# Fitting a nanobody to a charged site on a bacterial PPC domain

A surface that mixes acidic, basic and nonpolar side chains poses a difficult chemical problem. A binder must cover the nonpolar groups while offering new partners to the charges and backbone groups that it separates from water. Our target, a bacterial PPC domain-containing protein, has such a surface: a helix rich in glutamate and arginine lies beside strands bearing aromatic, aliphatic and amide side chains.

Target sequence: MEYKRFGQKIILRLNPGEEVTECIREVCRTEKVALGEVSGLGAACEVELGVFDTTQKKYYGKSFKGIYEIASLTGNITQQGENPYLHLHMVIGNPLDGECHGGHLNRAVISATAEIFITVIDGTAGRRMSETIGLNLIEFPQA

Starting nanobody: QVQLVESGGGLVQPGRSLRLSCAASGYTLRYQLLAWYRQAPGKQRELVASIDSKVYTDYADSVKGRFTISRDNGKNTVYLQMNSLKPEDTAVYYCNVAEIDYWGQGTQVTVSS

A model of the two together, with the target as the first chain:
Amino acid sequence: MEYKRFGQKIILRLNPGEEVTECIREVCRTEKVALGEVSGLGAACEVELGVFDTTQKKYYGKSFKGIYEIASLTGNITQQGENPYLHLHMVIGNPLDGECHGGHLNRAVISATAEIFITVIDGTAGRRMSETIGLNLIEFPQA
Amino acid sequence: QVQLVESGGGLVQPGRSLRLSCAASGYTLRYQLLAWYRQAPGKQRELVASIDSKVYTDYADSVKGRFTISRDNGKNTVYLQMNSLKPEDTAVYYCNVAEIDYWGQGTQVTVSS
């Protein structure tokens, strides 16, 4: 992976065999990104996507292996304690067979390249477990 | 379906050790940020330790130097080694895959004479 920072923007270029979430987290640690937005595109050979069923309180994941375009990568970066907390969604597709899949991103292994922009926001936002909802919600800093 | 199963809790005397395990099925932990939380009666869940895929760790101040989080990607498992246990460590301990907000059922740790 290579990356470069241009003010509030960080641009990543991932290599074959690299994983999207791991690369983003590494850049966030190195560049001390506490709050930001993610957008990107590329090509992947192995992707796991999922959906959380709030009624059953269960995560349902599915793995896709093959030739995929990353048509959309979007999400945000907050903090849970001292660690970057990634919330990413992805849409993958293959126009040769009409496949199209979208969901919560667990992992995506790059086959050729991925080009990812991180927009850094000055400030912090955390995550707090809501016992009522059962999810780690964005927690805004005190004024 | 994702399942996270914690084990290794129990009743122990102060100063002793326990090792907690959390095994995942239906989900690959290899690339994920993993965490242990604990919840004492009447308290909110609190972060105890976290570990990312590059083995970068973070610890709550109250456990730093006593607890060690680790992972075994081959076994799809995360561990919490708890040394020098104190009565204030008494809680239900939960493993968590942070970025999908999935939780195990918890394992009780009780530290008393």

All structures and binding effects here come from computer modelling, not from measurement. Each candidate is made from the best design so far, called the template, and compared with it. Target residues are labelled as such, and all others belong to the nanobody.

## The CDRs around the target helix and neighbouring strand

The first candidate carries L33N in CDR1, where leucine rests against target N83. The modelled interface deteriorates sharply, and the nanobody can no longer be placed reliably. With no dependable contacts to inspect, we can only infer that the polar amide of asparagine is a poor substitute for a stretch of hydrocarbon here.

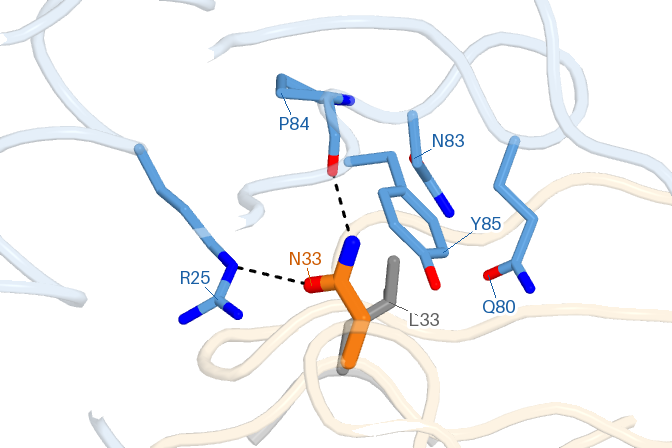
L33N near target R25, Q80, N83, P84 and Y85, with the old side chain in gray, the new one in orange and target residues in blue. Only one of the repeated predictions is pictured each time, with dashes for its possible hydrogen bonds; the discussion ignores those that don't recur across predictions.

D52W+S53F changes two CDR2 residues facing the helix. D52 lies against target R25 and forms a salt bridge with target R29, while S53 hydrogen-bonds to target E22. This candidate is expected to be a much weaker binder, and its position on the target is uncertain. Two large rings replace small polar groups, so both crowding and lost polar pairing are plausible causes, but the two mutations cannot be judged separately.

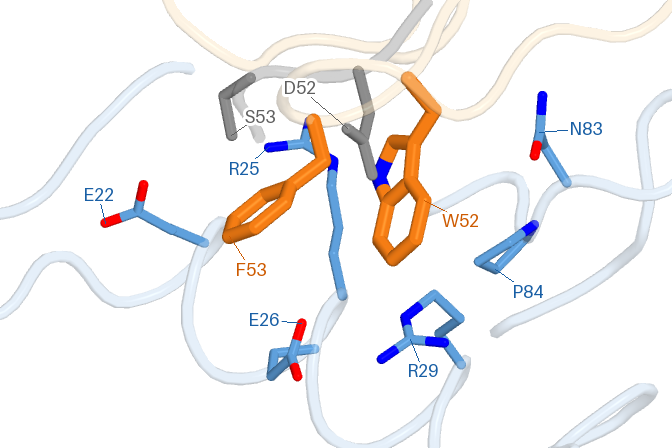
D52W+S53F beside target E22, R25, E26 and R29.

D52H changes only the aspartate that meets target R25 and R29. It underperforms badly in silico, yielding no trustworthy complex. Histidine can form hydrogen bonds, but it is usually neutral, so the likely cost is the loss of a negative charge beside two arginines.

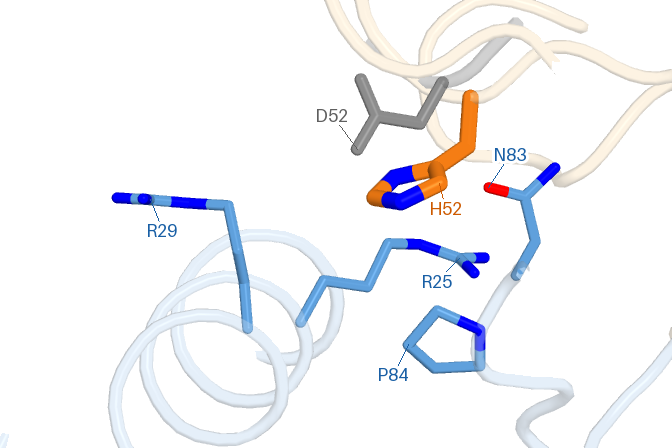
D52H with target R25, R29, N83 and P84.

In CDR3, E99R replaces a glutamate with several roles. E99 forms a salt bridge with target R25, touches target Y85 and L86, and hydrogen-bonds to the backbone of target L86. Its own backbone bonds to target H104. The mutation is predicted to impair binding severely, and no reliable arrangement emerges. A longer, positive side chain probably repels target R25 and fits poorly into the space the glutamate occupied.

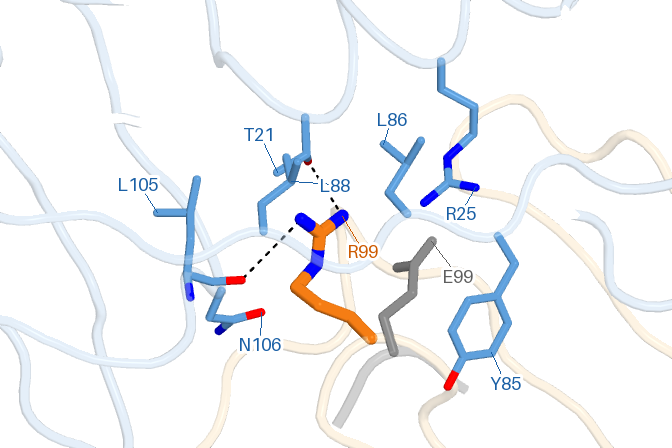
E99R among target T21, R25, Y85, L86 and N106.

D52Y places an aromatic ring where the aspartate pairs with target R29 and touches target R25. The modelled interface deteriorates greatly, leaving the binding geometry unresolved. Tryptophan, histidine and tyrosine all add bulk as they remove the charge. This suggests that a small acid suits position 52, without telling us whether size or charge matters more.

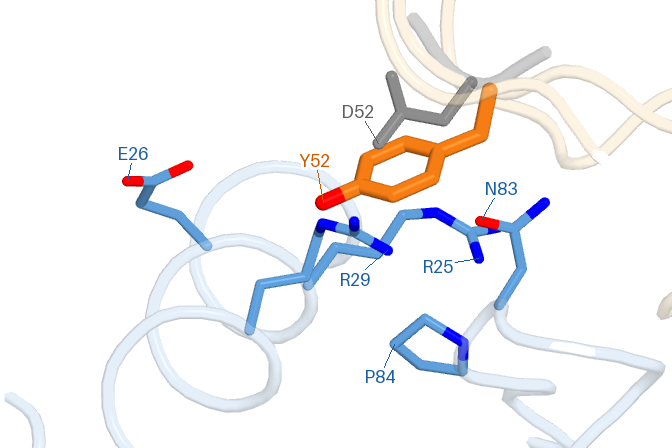
D52Y beside target R25, E26 and R29.

L33K+E99D alters both the leucine against target N83 and the glutamate that reaches target R25 and L86. The pair is expected to make a far weaker binder, with no dependable placement. Lysine adds positive charge while aspartate shortens the reach of an acid, which could upset the charge balance near target R25. This candidate alone cannot assign the loss to either mutation.

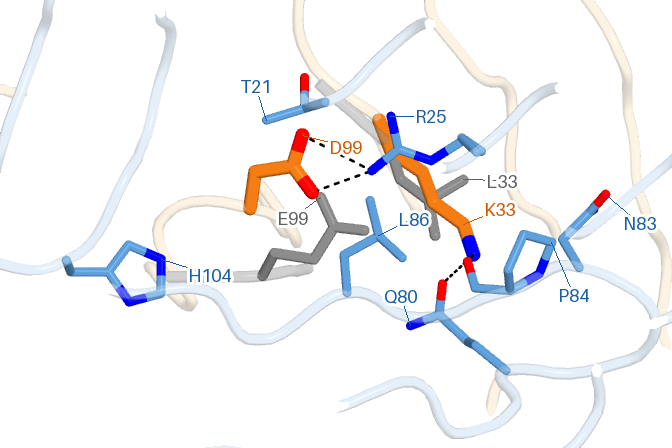
L33K+E99D with target R25, N83, P84, L86 and H104.

## CDR1 and CDR2 along the target's asparagines

The template is still the starting nanobody. Y27F removes the hydroxyl from a CDR1 tyrosine that touches target Y59 and N106 and hydrogen-bonds to the latter. Predicted binding is essentially unchanged, and the mutation is not kept. Phenylalanine only grazes target E48 and N106, so the tyrosine's contacts appear to contribute little. An exposed hydrogen bond often does little more than replace one with water.

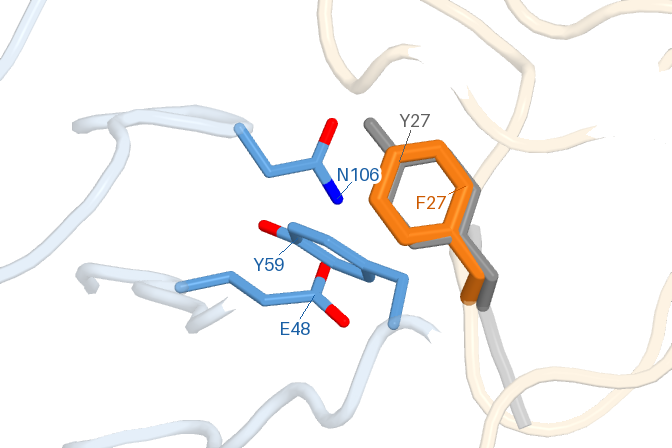
Y27F near target E48, Y59 and N106.

Q32K+Y56R introduces two positive charges. Q32 hydrogen-bonds to both the side chain and backbone of target N106, and Y56 leans on target R29. The candidate underperforms the template in silico. K32 keeps the backbone bond but loses the side-chain one, while R56 gains a salt bridge to target E26 at the price of sitting near the positive target R29. Elsewhere, D52 loses its packing against target R25, and E99 loses its packing against target Y85 and its backbone bond to target L86. These combined costs may outweigh the new ion pair.

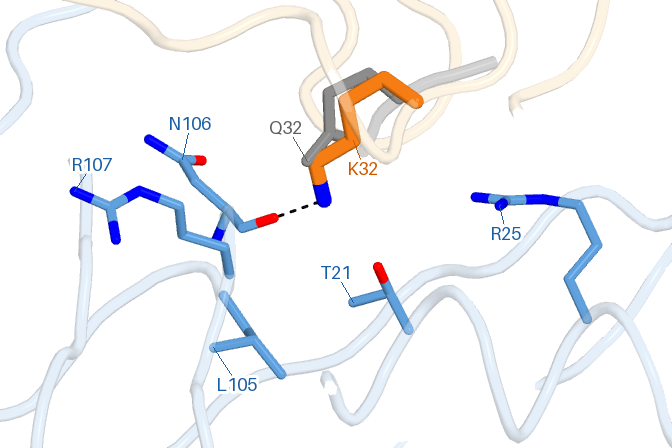
Q32K with target T21, R25, L105, N106 and R107.

G26N+S50Y enlarges two small residues: G26 just brushes target E48, and S50 hydrogen-bonds to target N83. Together the mutations are predicted to impair binding greatly, and the complex cannot be modelled with confidence. Tyrosine may crowd the interface, or CDR1 may need the backbone freedom of glycine, but there are no contacts to decide between these ideas.

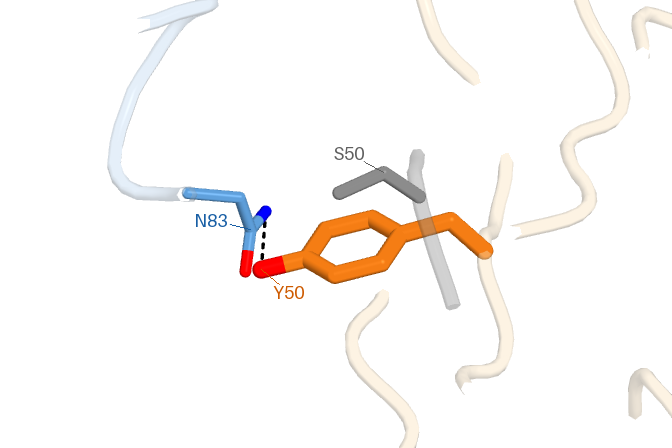
S50Y next to target N83.

## CDR3 at the aromatic patch and CDR1 at the helix

A98N+D101P changes CDR3. A98 touches target Y85 and bonds to it through its own backbone. D101 hydrogen-bonds to target Y85 and N136 and lies against target L135. The modelled interface improves, and this candidate becomes the template.

N98 retains the backbone bond and adds a hydrogen bond to target Q80, while P101 settles against target F52, Y59 and L135. Framework Y37 now bonds to target N136 and I100 touches target N106, although Y27 and Q32 each lose a hydrogen bond to target N106. Proline's nonpolar ring plausibly suits this hydrophobic patch and avoids the cost of burying a carboxylate, but the gain belongs to the pair.

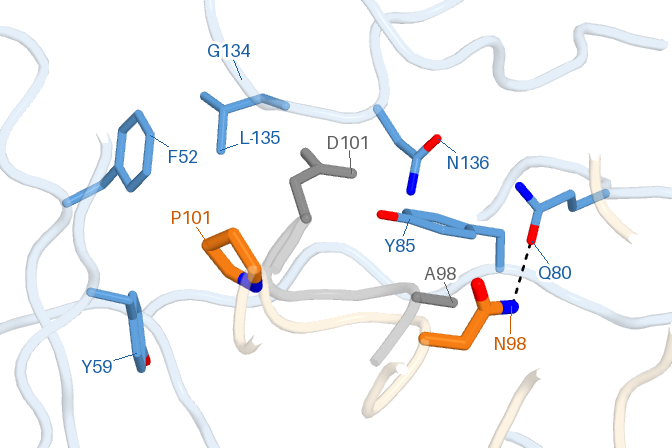
A98N+D101P among target F52, Y59, Q80, Y85, L135 and N136.

Y31L+P101G replaces a CDR1 tyrosine that now rests on target E19, along with the proline against target F52, Y59 and L135. A much weaker binder is expected, so the template stands. L31 touches target E19, E22 and R107, whereas G101 makes only glancing contacts. In addition, Y37 loses its bond to target N136, and R30 approaches the like-charged target R107. Lost packing, a looser CDR3 and repulsion could all contribute, and neither mutation is isolated.

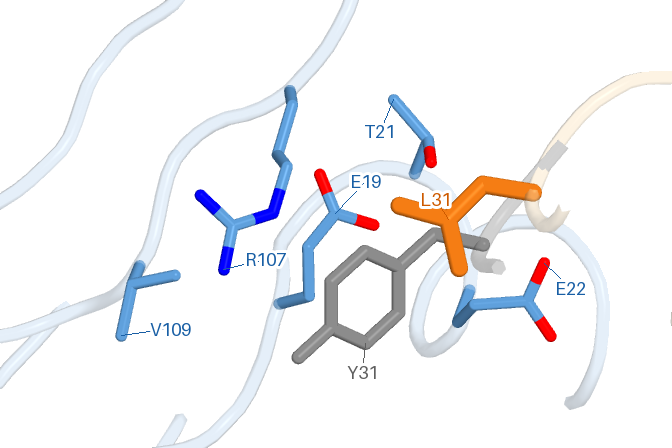
Y31L beside target E19, E22, R107 and V109.

Y27E+Y31W exchanges two CDR1 tyrosines. In the template, Y27 lies against target E48 and N106, and Y31 against target E19. This candidate outperforms the template in silico, and both mutations are carried forward. E27 forms a salt bridge with target R107 and a hydrogen bond with target S63, despite being close to the acidic target E48. W31 spreads across target E19, E22, R107 and V109. Charged side chains have hydrocarbon stems, so a broad indole covering those stems and an acid pairing with the arginine's tip may complement each other.

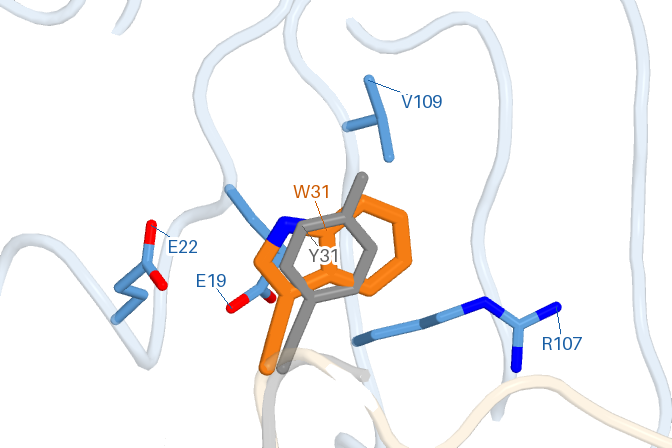
Y31W with target E19, E22, R107 and V109.

## The acidic loop and the surroundings of target R25

D58S removes a CDR2 acid that touches target G81 and E82 and bonds to the backbone of the latter, close to its negative charge. The modelled interface holds about level, and the template keeps D58. Serine makes only faint contact with target E82 and N83, while K64 gains a salt bridge to target E82. More favorable electrostatics may roughly offset the lost hydrogen bond and packing.

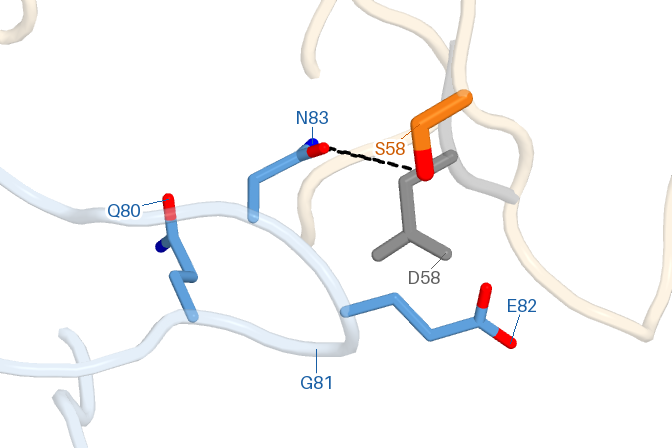
D58S near target Q80, G81, E82 and N83.

E99D+P101G shortens the glutamate that engages target R25, Y85 and L86 and removes the proline from target F52, Y59 and L135. Predicted binding stays about the same, and neither mutation is adopted. D99 still touches target Y85 but lacks the salt bridge and backbone bond, and G101 scarcely meets the target. New contacts from I100 to target H87 and from Y102 to target E48 may compensate, though they do not fully explain the tolerance. Both mutations appear earlier in pairs with large predicted losses, so their effects probably depend on the surrounding sequence.

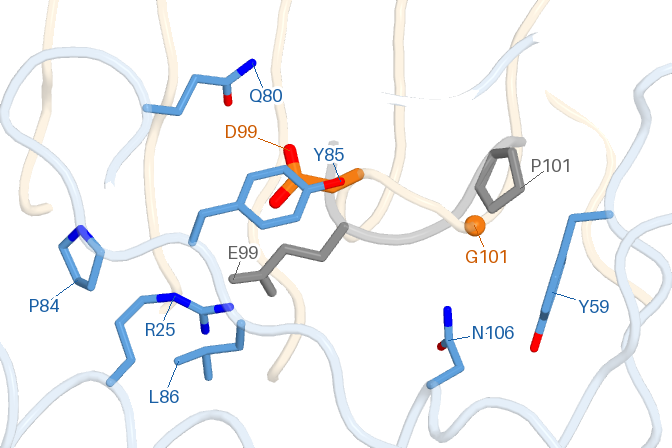
E99D+P101G among target R25, Y59, Y85, L86 and N106.

L33K replaces a leucine that, in this template, lies against target R25. The mutation is predicted to improve binding and is kept. K33 maintains that packing despite the like charge and adds a hydrogen bond to the backbone of target P84. N98 also gains a bond to target T21, while S50 and Y102 lose theirs to target N83 and E48, respectively.

Lysine probably supplies the hydrocarbon stem that asparagine lacks, with a donor at its tip. The contrast with L33K+E99D could reflect the full-length E99 balancing the nearby charge, or the other mutations acquired since then.

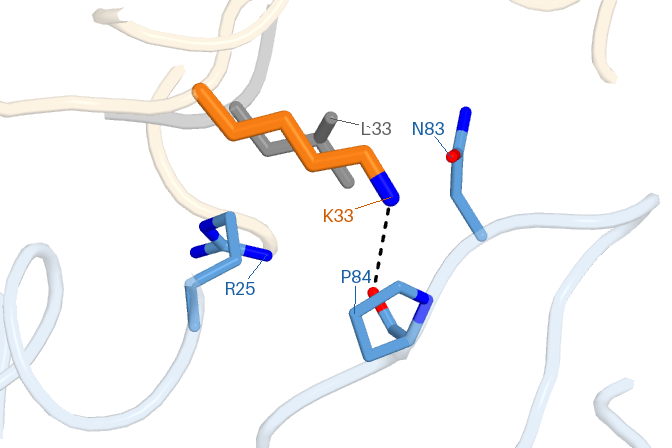
L33K beside target R25, N83 and P84.

## The interface as a whole

The best design carries Y27E+Y31W+L33K+A98N+D101P. Its interface is modelled with confidence, and it is expected to be a much stronger binder than the starting nanobody.

Final sequence: QVQLVESGGGLVQPGRSLRLSCAASGETLRWQKLAWYRQAPGKQRELVASIDSKVYTDYADSVKGRFTISRDNGKNTVYLQMNSLKPEDTAVYYCNVNEIPYWGQGTQVTVSS

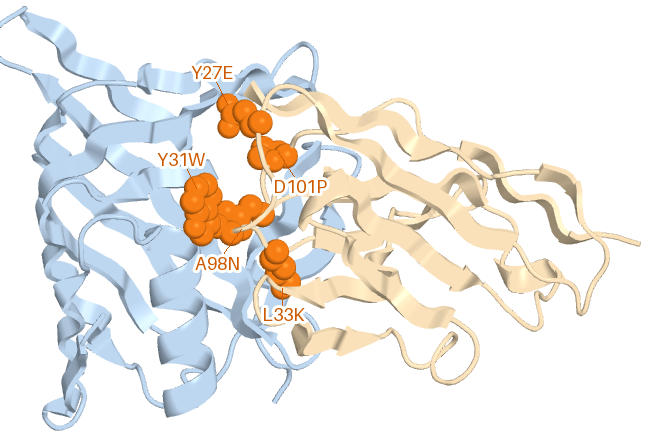
The final complex, with the target in pale blue, the nanobody in pale orange and side chains that differ from the start as orange spheres.

The predictions favor acids facing the target's arginines: D52 for target R29, E99 for target R25 and E27 for target R107. They also favor a long side chain with a hydrogen-bond donor at position 33, the only gain traced to a single mutation. The other preferences come from pairs. A broad aromatic at 31, covering target E19, E22, R107 and V109, accompanies the acid at 27. A proline at 101, against target F52, Y59 and L135, accompanies an amide at 98, which in the final model bonds to target T21 and R25 and the backbone of target N106.

Position 58 appears more forgiving, and aspartate at 99 with glycine at 101 is tolerated in one template. The predictions argue against rings at 52, arginine at 99 and asparagine at 33, and against Q32K+Y56R, G26N+S50Y, Y31L+P101G and L33K+E99D in the templates where they are tried. Overall, they favor a binder that keeps acids beside the helix's arginines, covers the adjoining nonpolar surface and reaches the exposed backbone with polar groups.